Interviewer: What chemical problem does this site pose?

Designer: The target is a Bet v I/Major latex protein domain-containing protein from fabids. The site mixes nonpolar side chains with charged lysines and exposed backbone, so a binder has to cover greasy surface without stranding polar groups away from water. All structures and changes in binding described here are computed, not measured.

Interviewer: The target sequence is: MSLKGKVGTEIEIKSPPEKYYNIFKSQAYHVPNAAPNHIQGVDVHEGDWETHGSIKIWKYTAEGESGVFKEKVELDDANRSVTLVGIEGDVMKDYKTFKPIYQVVPKGIGSLAKLSIEYEKLREDVPAPNKYVTLMVNITKDLDAHIMKA

The starting minibinder, our first working design, is: SEKEKLKKLFEEVKEALREWAIKIGVSEEEIEETMDVIDEASDLQLENFEEKGDYEVVKKYYLEYVAFIVEQFAEKFGLDVDEAIKEVLENQ

This is the structural model for those sequences.
Amino acid sequence: MSLKGKVGTEIEIKSPPEKYYNIFKSQAYHVPNAAPNHIQGVDVHEGDWETHGSIKIWKYTAEGESGVFKEKVELDDANRSVTLVGIEGDVMKDYKTFKPIYQVVPKGIGSLAKLSIEYEKLREDVPAPNKYVTLMVNITKDLDAHIMKA
Amino acid sequence: SEKEKLKKLFEEVKEALREWAIKIGVSEEEIEETMDVIDEASDLQLENFEEKGDYEVVKKYYLEYVAFIVEQFAEKFGLDVDEAIKEVLENQ
Repeated sequence: MSLKGKVGTEIEIKSPPEKYYNIFKSQAYHVPNAAPNHIQGVDVHEGDWETHGSIKIWKYTAEGESGVFKEKVELDDANRSVTLVGIEGDVMKDYKTFKPIYQVVPKGIGSLAKLSIEYEKLREDVPAPNKYVTLMVNITKDLDAHIMKA
Repeated sequence: SEKEKLKKLFEEVKEALREWAIKIGVSEEEIEETMDVIDEASDLQLENFEEKGDYEVVKKYYLEYVAFIVEQFAEKFGLDVDEAIKEVLENQ
């Protein structure tokens, strides 16, 4: 059984694709305001909010458990995709690599959010990170409502 | 009142979008779905106005959302996006 994998899901949202993408690209400080039950804080550790390769620290709650996740951001403007490359944090106790991916594309008169995590487990008994895909879905639903309301 | 001005604006824009969509050949099913989405967006923006009271911000945000919808249809039908947006929104 391979320790490497990718899990994910897709969710239709009403927000225009560029507004959703811009939250993760350059406006991640909106996330705790839009989704406070899931993300309690986001802080810039190195760089800034807008630069590829900047390092941010996220405080999150998943299934009632709080955690911290330090990531280096990779931006792909052409594909409206943001990858949060894990450096440190509670998930790194179980995963050698952990890369949440937020991508968005147009769909009809709205968008399709493509949410996935690329990972490598540290041990075979570590579950696939579906718990964190669910967190990404919940964040996305709250962001969609936030964006749609102005 | 500003709330009544917004309601009137939202209805006028919705009608303009409907008429334009019919004109360019959007299917009845897709028009119905679009009108439902617009109604939901209108309701959300009226709720936002009741909470925050910022007429110009709410109006701008709604018109930008409609412009995005117009862009999606214009691209699907091979139309000039800027001209389509102007046609639907020029009188707001």

Does mutating it with Q45E and Y61T make it a weaker binder?

Designer: Yes, it is predicted to be far weaker. In the starting binder, Q45 on helix 2 hydrogen-bonds to the backbone of target M148. Y61 on helix 3 lies against target K19, I147, M148 and A150, and bonds to the I147 backbone. The variant has no reliable bound structure, and this step cannot separate the two mutations.

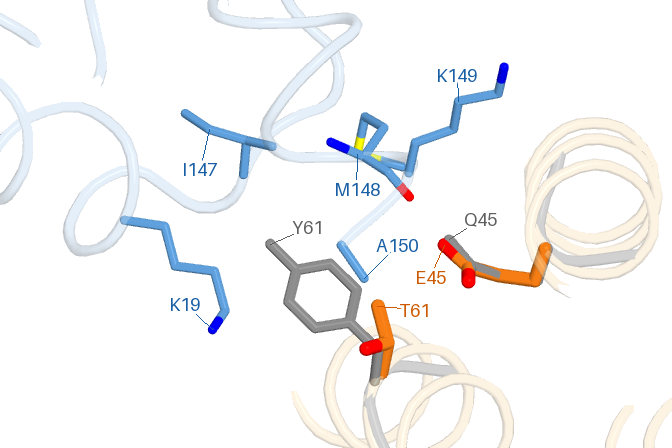
Q45E and Y61T are overlaid on the earlier pose near target K19 and I147 to A150, with old side chains gray, new ones orange and target residues blue. The close-ups each come from a single predicted structure, whose polar contacts are dashed; the text follows the consensus of the predictions, so the two can differ.

Interviewer: True or false: with Q45E alone, it no longer binds as well as the working design.

Designer: True, predicted binding is far poorer, again without a trustworthy pose. Glutamate is about the size of glutamine but cannot donate a hydrogen bond, and its charge probably sits badly beside the backbone carbonyls around target M148.

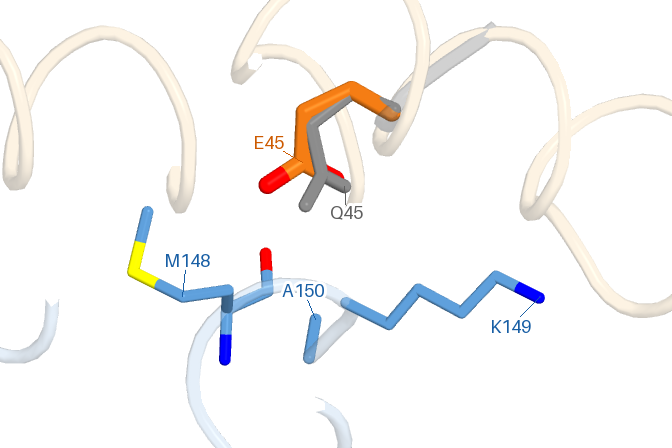
Q45E is overlaid on the earlier pose beside target M148, K149 and A150.

Interviewer: Should F73N be avoided?

Designer: Yes, modelled binding drops sharply. F73 on binder helix 3 rests against target I109, a nonpolar loop residue. The variant cannot be placed with confidence, but a small polar amide is presumably poor cover for isoleucine. The starting sequence remains the working design.

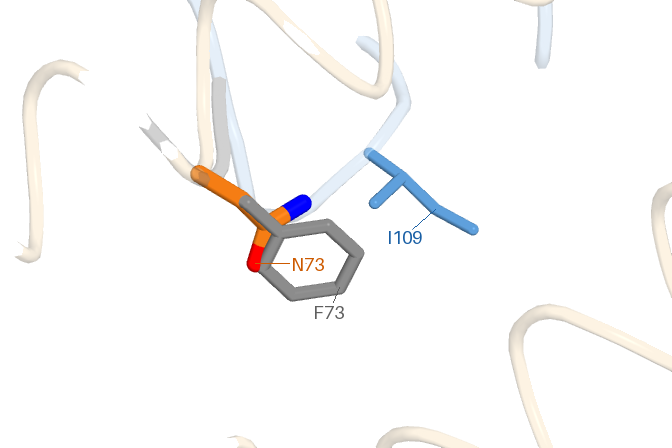
F73N is overlaid on the earlier pose beside target I109.

Interviewer: Does V57R weaken the binder?

Designer: No, it is predicted to be far stronger, and R57 is carried forward. Valine at this helix 3 position makes no lasting contact, whereas the longer arginine hydrogen-bonds to the backbone of A150, which ends the target chain shown. Binder L44 also gains contact with target M148, and binder Q45 bonds to the backbone of target K149. Arginine's reach seems to help secure that tail.

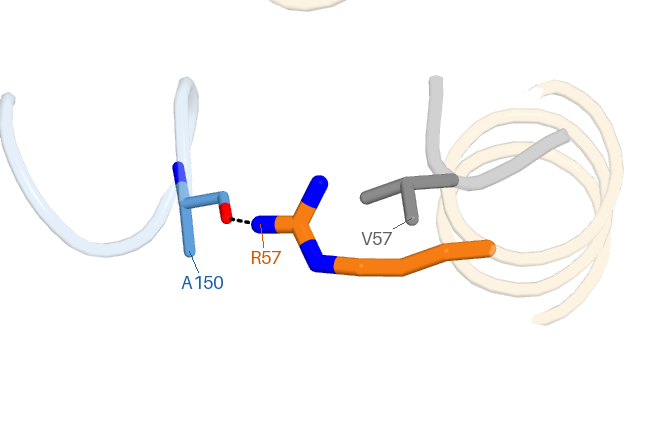
V57R is shown with target A150.

Interviewer: True or false: adding Q72Y and E90G leaves it binding less well.

Designer: False; it is expected to bind better, and both join the working design. On binder helix 3, Q72 hydrogen-bonds to the backbone of target G108, while Y72 instead lies across G108 and I109. Binder F68 loses its contact with target G110. Position 90, in a binder loop, has no stable contact before or after. The ring's coverage is the likelier cause, though neither mutation appears alone.

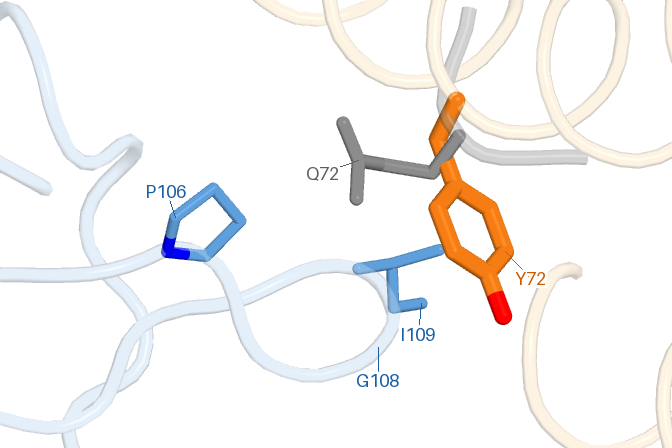
Q72Y is shown with target P106, G108 and I109.

Interviewer: Is F68Y one to avoid?

Designer: No, it boosts predicted binding and is kept. This helix 3 ring still sits against target P16, P17 and I109, and now hydrogen-bonds to the I109 backbone. The added hydroxyl plausibly explains the gain, even though binder F73 loses touch with target I109 in this model.

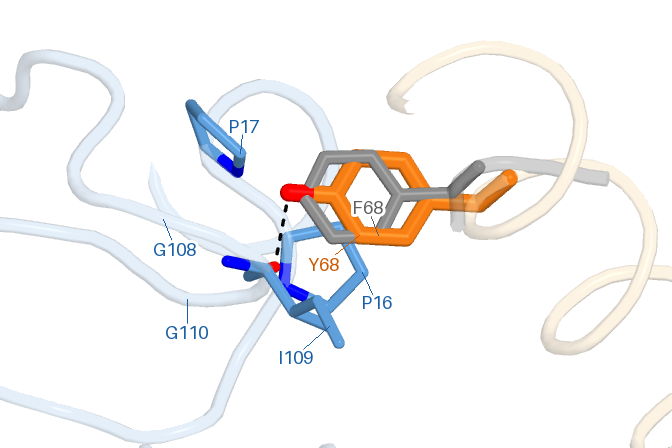
F68Y is shown with target P16, P17 and G108 to G110.

Interviewer: Can you tell me whether K52R makes it weaker?

Designer: Not weaker, just about equivalent in the prediction, so K52 stays. The lysine on binder helix 2 has no regular partner on the target, and arginine only grazes target A150, apparently too lightly to matter.

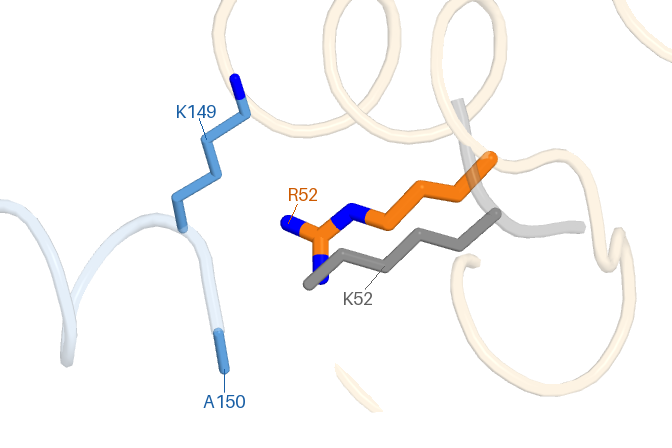
K52R is shown with target K149 and A150.

Interviewer: True or false: with T34A and Y65V, it falls short of the working design.

Designer: True, computed binding is far worse. T34 on binder helix 2 touches target I109, and Y65 on helix 3 spans target P16 and M148. No dependable pose emerges. Both replacements are smaller and may leave nonpolar surface uncovered, but their separate costs are unknown.

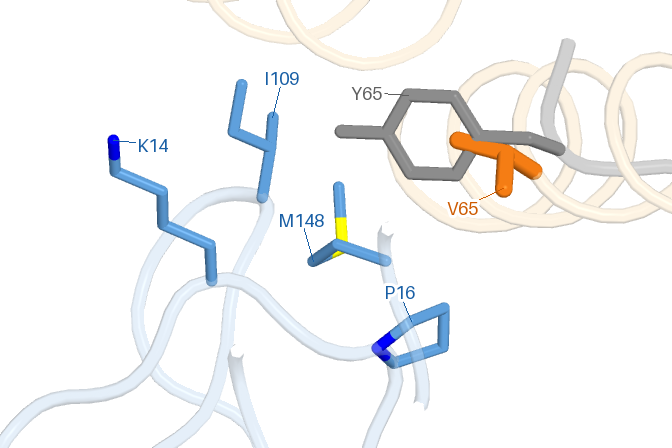
Y65V is shown with target K14, P16, I109 and M148.

Interviewer: Should K52M with Y65W be avoided?

Designer: Yes, predicted binding falls steeply, and the bound arrangement is uncertain. Binder K52 has no firm contact to lose, so suspicion falls on tryptophan, which may be too bulky where tyrosine meets target P16 and M148. The pairing leaves that unproven.

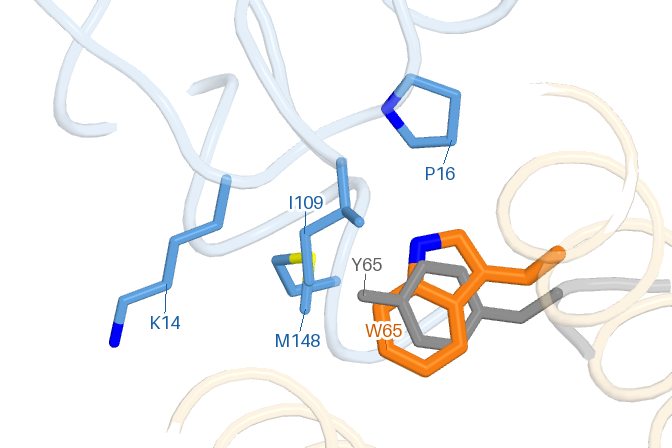
Y65W is shown with target K14, P16, I109 and M148.

Interviewer: Do Q45V and Y61Q make a weaker binder?

Designer: Yes, a far weaker one by prediction, with no convincing pose. In the working design, Q45 bonds to the backbone of target M148 and K149, while Y61 bonds to that of target I147 and touches A150. Valine's side chain cannot hydrogen-bond and glutamine lacks the ring, so either could loosen the hold on the tail.

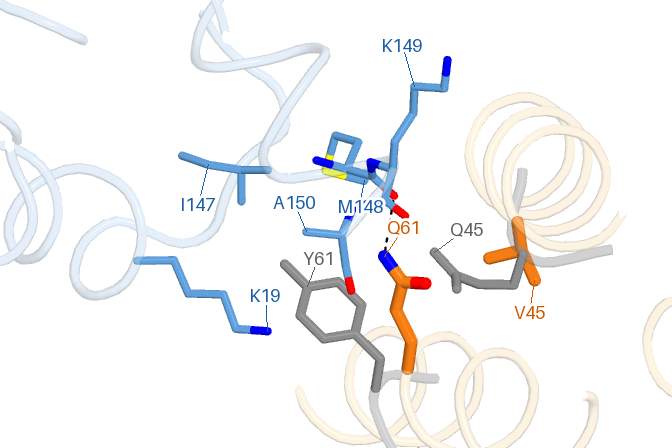
Q45V and Y61Q are shown with target K19 and I147 to A150.

Interviewer: True or false: with Q45N and N48S, it no longer binds as well.

Designer: False; modelled binding improves, and both enter the working design. Binder N45 keeps the backbone bond to target M148 and trades the one to K149 for A150. Binder S48 likewise moves its backbone bond from target K149 to A150, and nestles against both. Shorter polar side chains may fit the tail better, though the credit cannot be divided. Elsewhere, binder L44 and Y61 gain contact with target K149 and binder V37 with target K14, while binder Y68 leaves target P17.

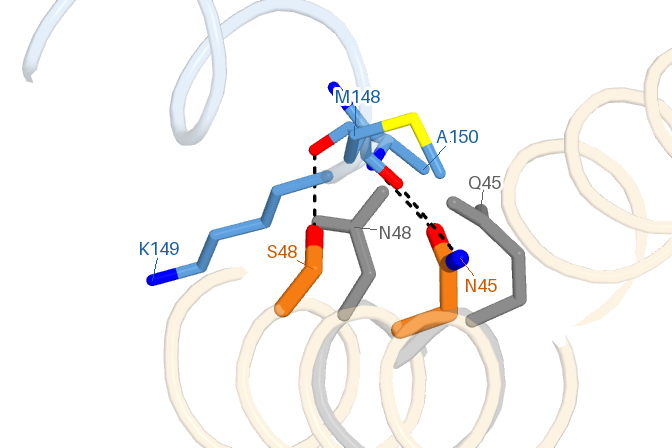
Q45N and N48S are shown with target M148, K149 and A150.

Interviewer: Should Y61M be avoided?

Designer: Yes, predicted binding drops. Methionine still contacts target K149 and A150 but loses the bond to the I147 backbone. Binder N45 also loses its bond to target A150, and binder V37 parts from target K14 and I109. Gains elsewhere, including a salt bridge from binder E64 to target K19, apparently do not compensate.

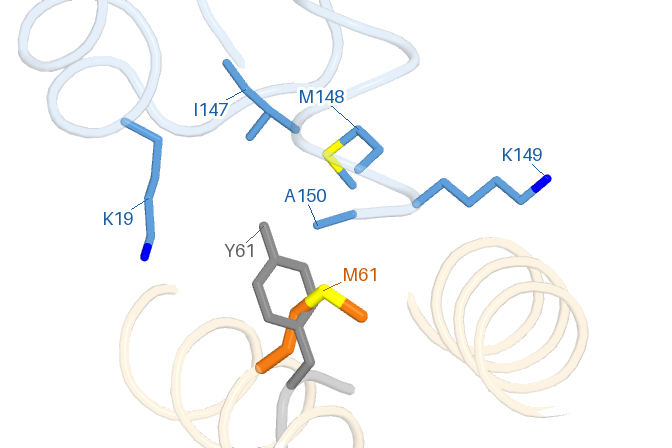
Y61M is shown with target K19 and I147 to A150.

Interviewer: Would S48D with Y68E weaken it?

Designer: Yes, greatly, in the prediction. Binder D48 only brushes target K149 and A150, without serine's hydrogen bond. Binder E68 forms a salt bridge with target K19 but gives up tyrosine's hold on P16 and I109. Binder E47 and E51 lose their bridges to target K149, and R57 its bond to target A150. The new charge pair seems a poor exchange, whichever mutation costs more.

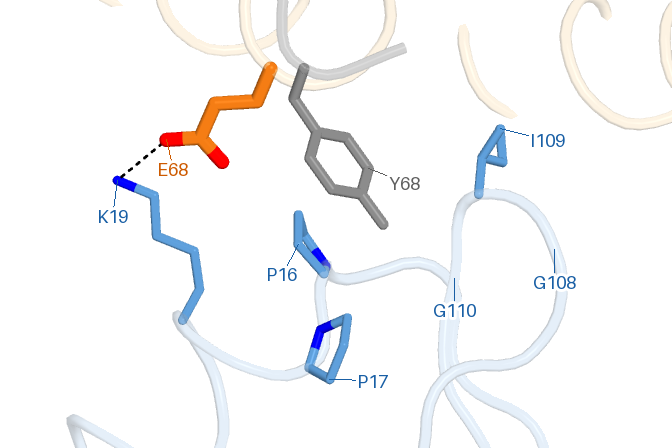
Y68E is shown with target P16, P17, K19 and G108 to G110.

Interviewer: True or false: R57K with Y65E binds less well than the working design.

Designer: True, it is expected to bind far less well. Binder K57 skims target A150 without arginine's hydrogen bond, and E65 swaps contact with target P16 and M148 for a salt bridge to K19. Other losses include the bond from binder Y68 to target I109. Again, pairing with that lysine does not appear to repay what the two mutations give up.

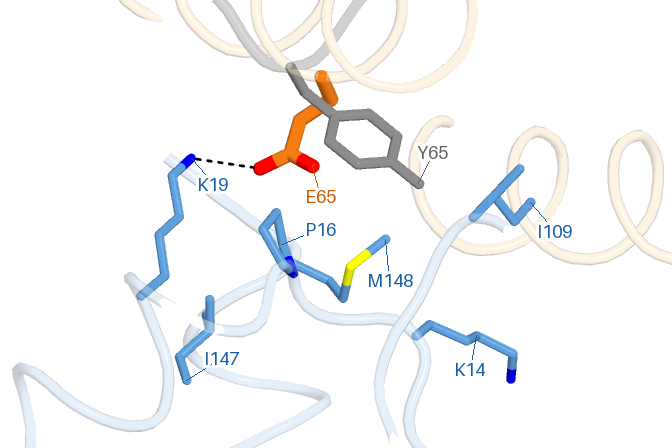
Y65E is shown with target K14, P16, K19, I109, I147 and M148.

Interviewer: Is A41L to be avoided?

Designer: Not necessarily; it is predicted to be neutral, and A41 stays. Alanine on binder helix 2 hardly reaches target M148, whereas leucine settles against it. Binder E40 also meets that methionine, and binder Y65 bonds to the backbone of target K14. The contacts do not explain why no benefit follows.

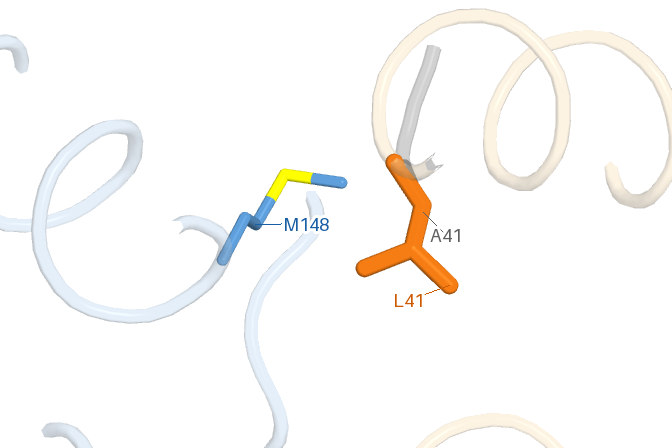
A41L is shown with target M148.

Interviewer: Does Y61R make the binder weaker?

Designer: Yes, weaker as modelled, so Y61 remains. Arginine keeps the bond to the target's I147 backbone and the contact with A150, but not with K149. Binder N45 loses its bond to target M148, and binder V37 its contact with target K14. Taken with Y61M, this suggests the position needs both tyrosine's shape and its hydrogen bond.

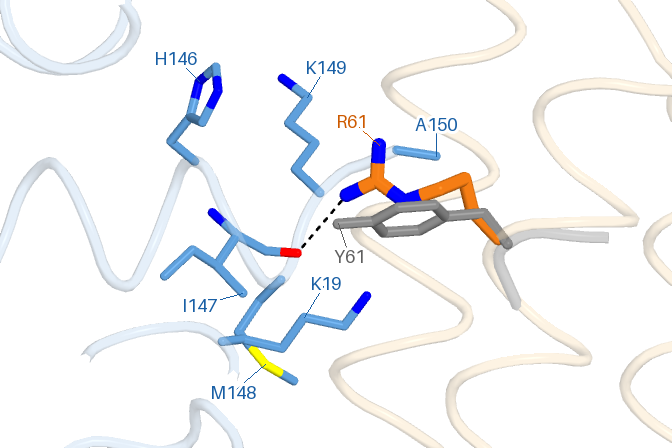
Y61R is shown with target K19 and H146 to A150.

Interviewer: True or false: with E47A, it no longer matches the working design.

Designer: False; predicted binding is about the same, and the mutation is not carried forward. E47 on binder helix 2 leans on target K149 and forms a salt bridge with it. Alanine does neither, and binder L44 and S48 shed some contact with the tail. The bridge may be dispensable because binder E51 also pairs with that lysine.

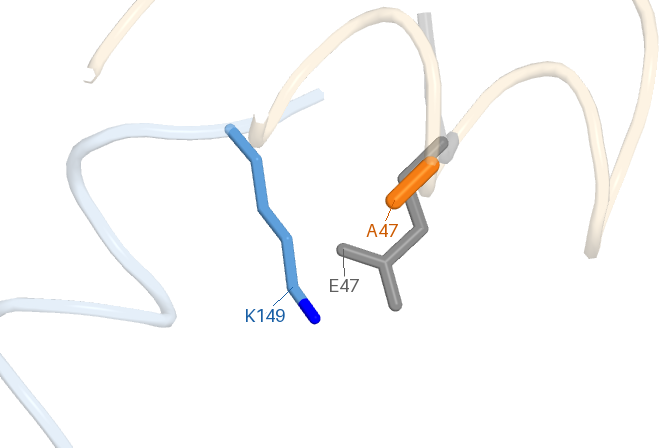
E47A is shown with target K149.

Interviewer: Which design comes out best overall?

Designer: The one carrying Q45N, N48S, V57R, F68Y, Q72Y and E90G. It is predicted to bind far better than the start, with a confidently modelled interface. Its sequence is: SEKEKLKKLFEEVKEALREWAIKIGVSEEEIEETMDVIDEASDLNLESFEEKGDYERVKKYYLEYVAYIVEYFAEKFGLDVDEAIKEVLGNQ

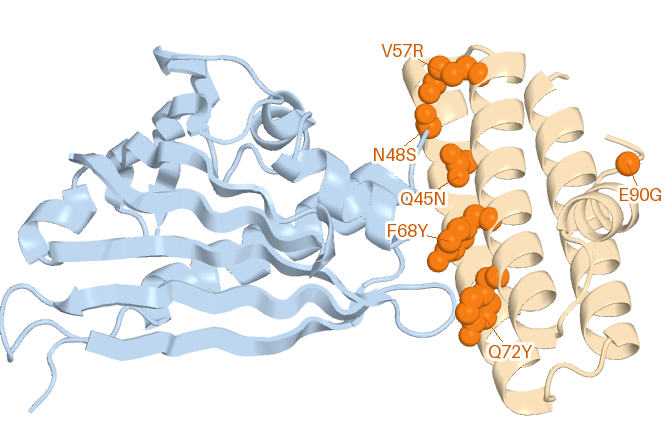
The whole final complex is shown with the target pale blue, the binder pale orange and the side chains that differ from the start as orange spheres.

Interviewer: So what does this target want from a binder?

Designer: Along the target's tail, I147 to A150, the predictions favor side chains that hydrogen-bond to backbone: a long arginine at binder position 57, tyrosine at 61, and the short, neutral pair N45 and S48. Over target P16, I109 and M148 they favor aromatic cover from binder Y65, Y68, Y72 and F73, with Y68 also bonding to the loop backbone.

They disfavor glutamate at binder position 45, asparagine at 73, and methionine or arginine at 61. Every paired mutation that replaces Y65 or Y68 also fares badly, even when it gains a salt bridge to target K19. Leucine at binder position 41, alanine at 47 and arginine at 52 make little predicted difference. Overall, the predictions favor well-fitted rings and backbone hydrogen bonds over extra charge pairs with the target's lysines.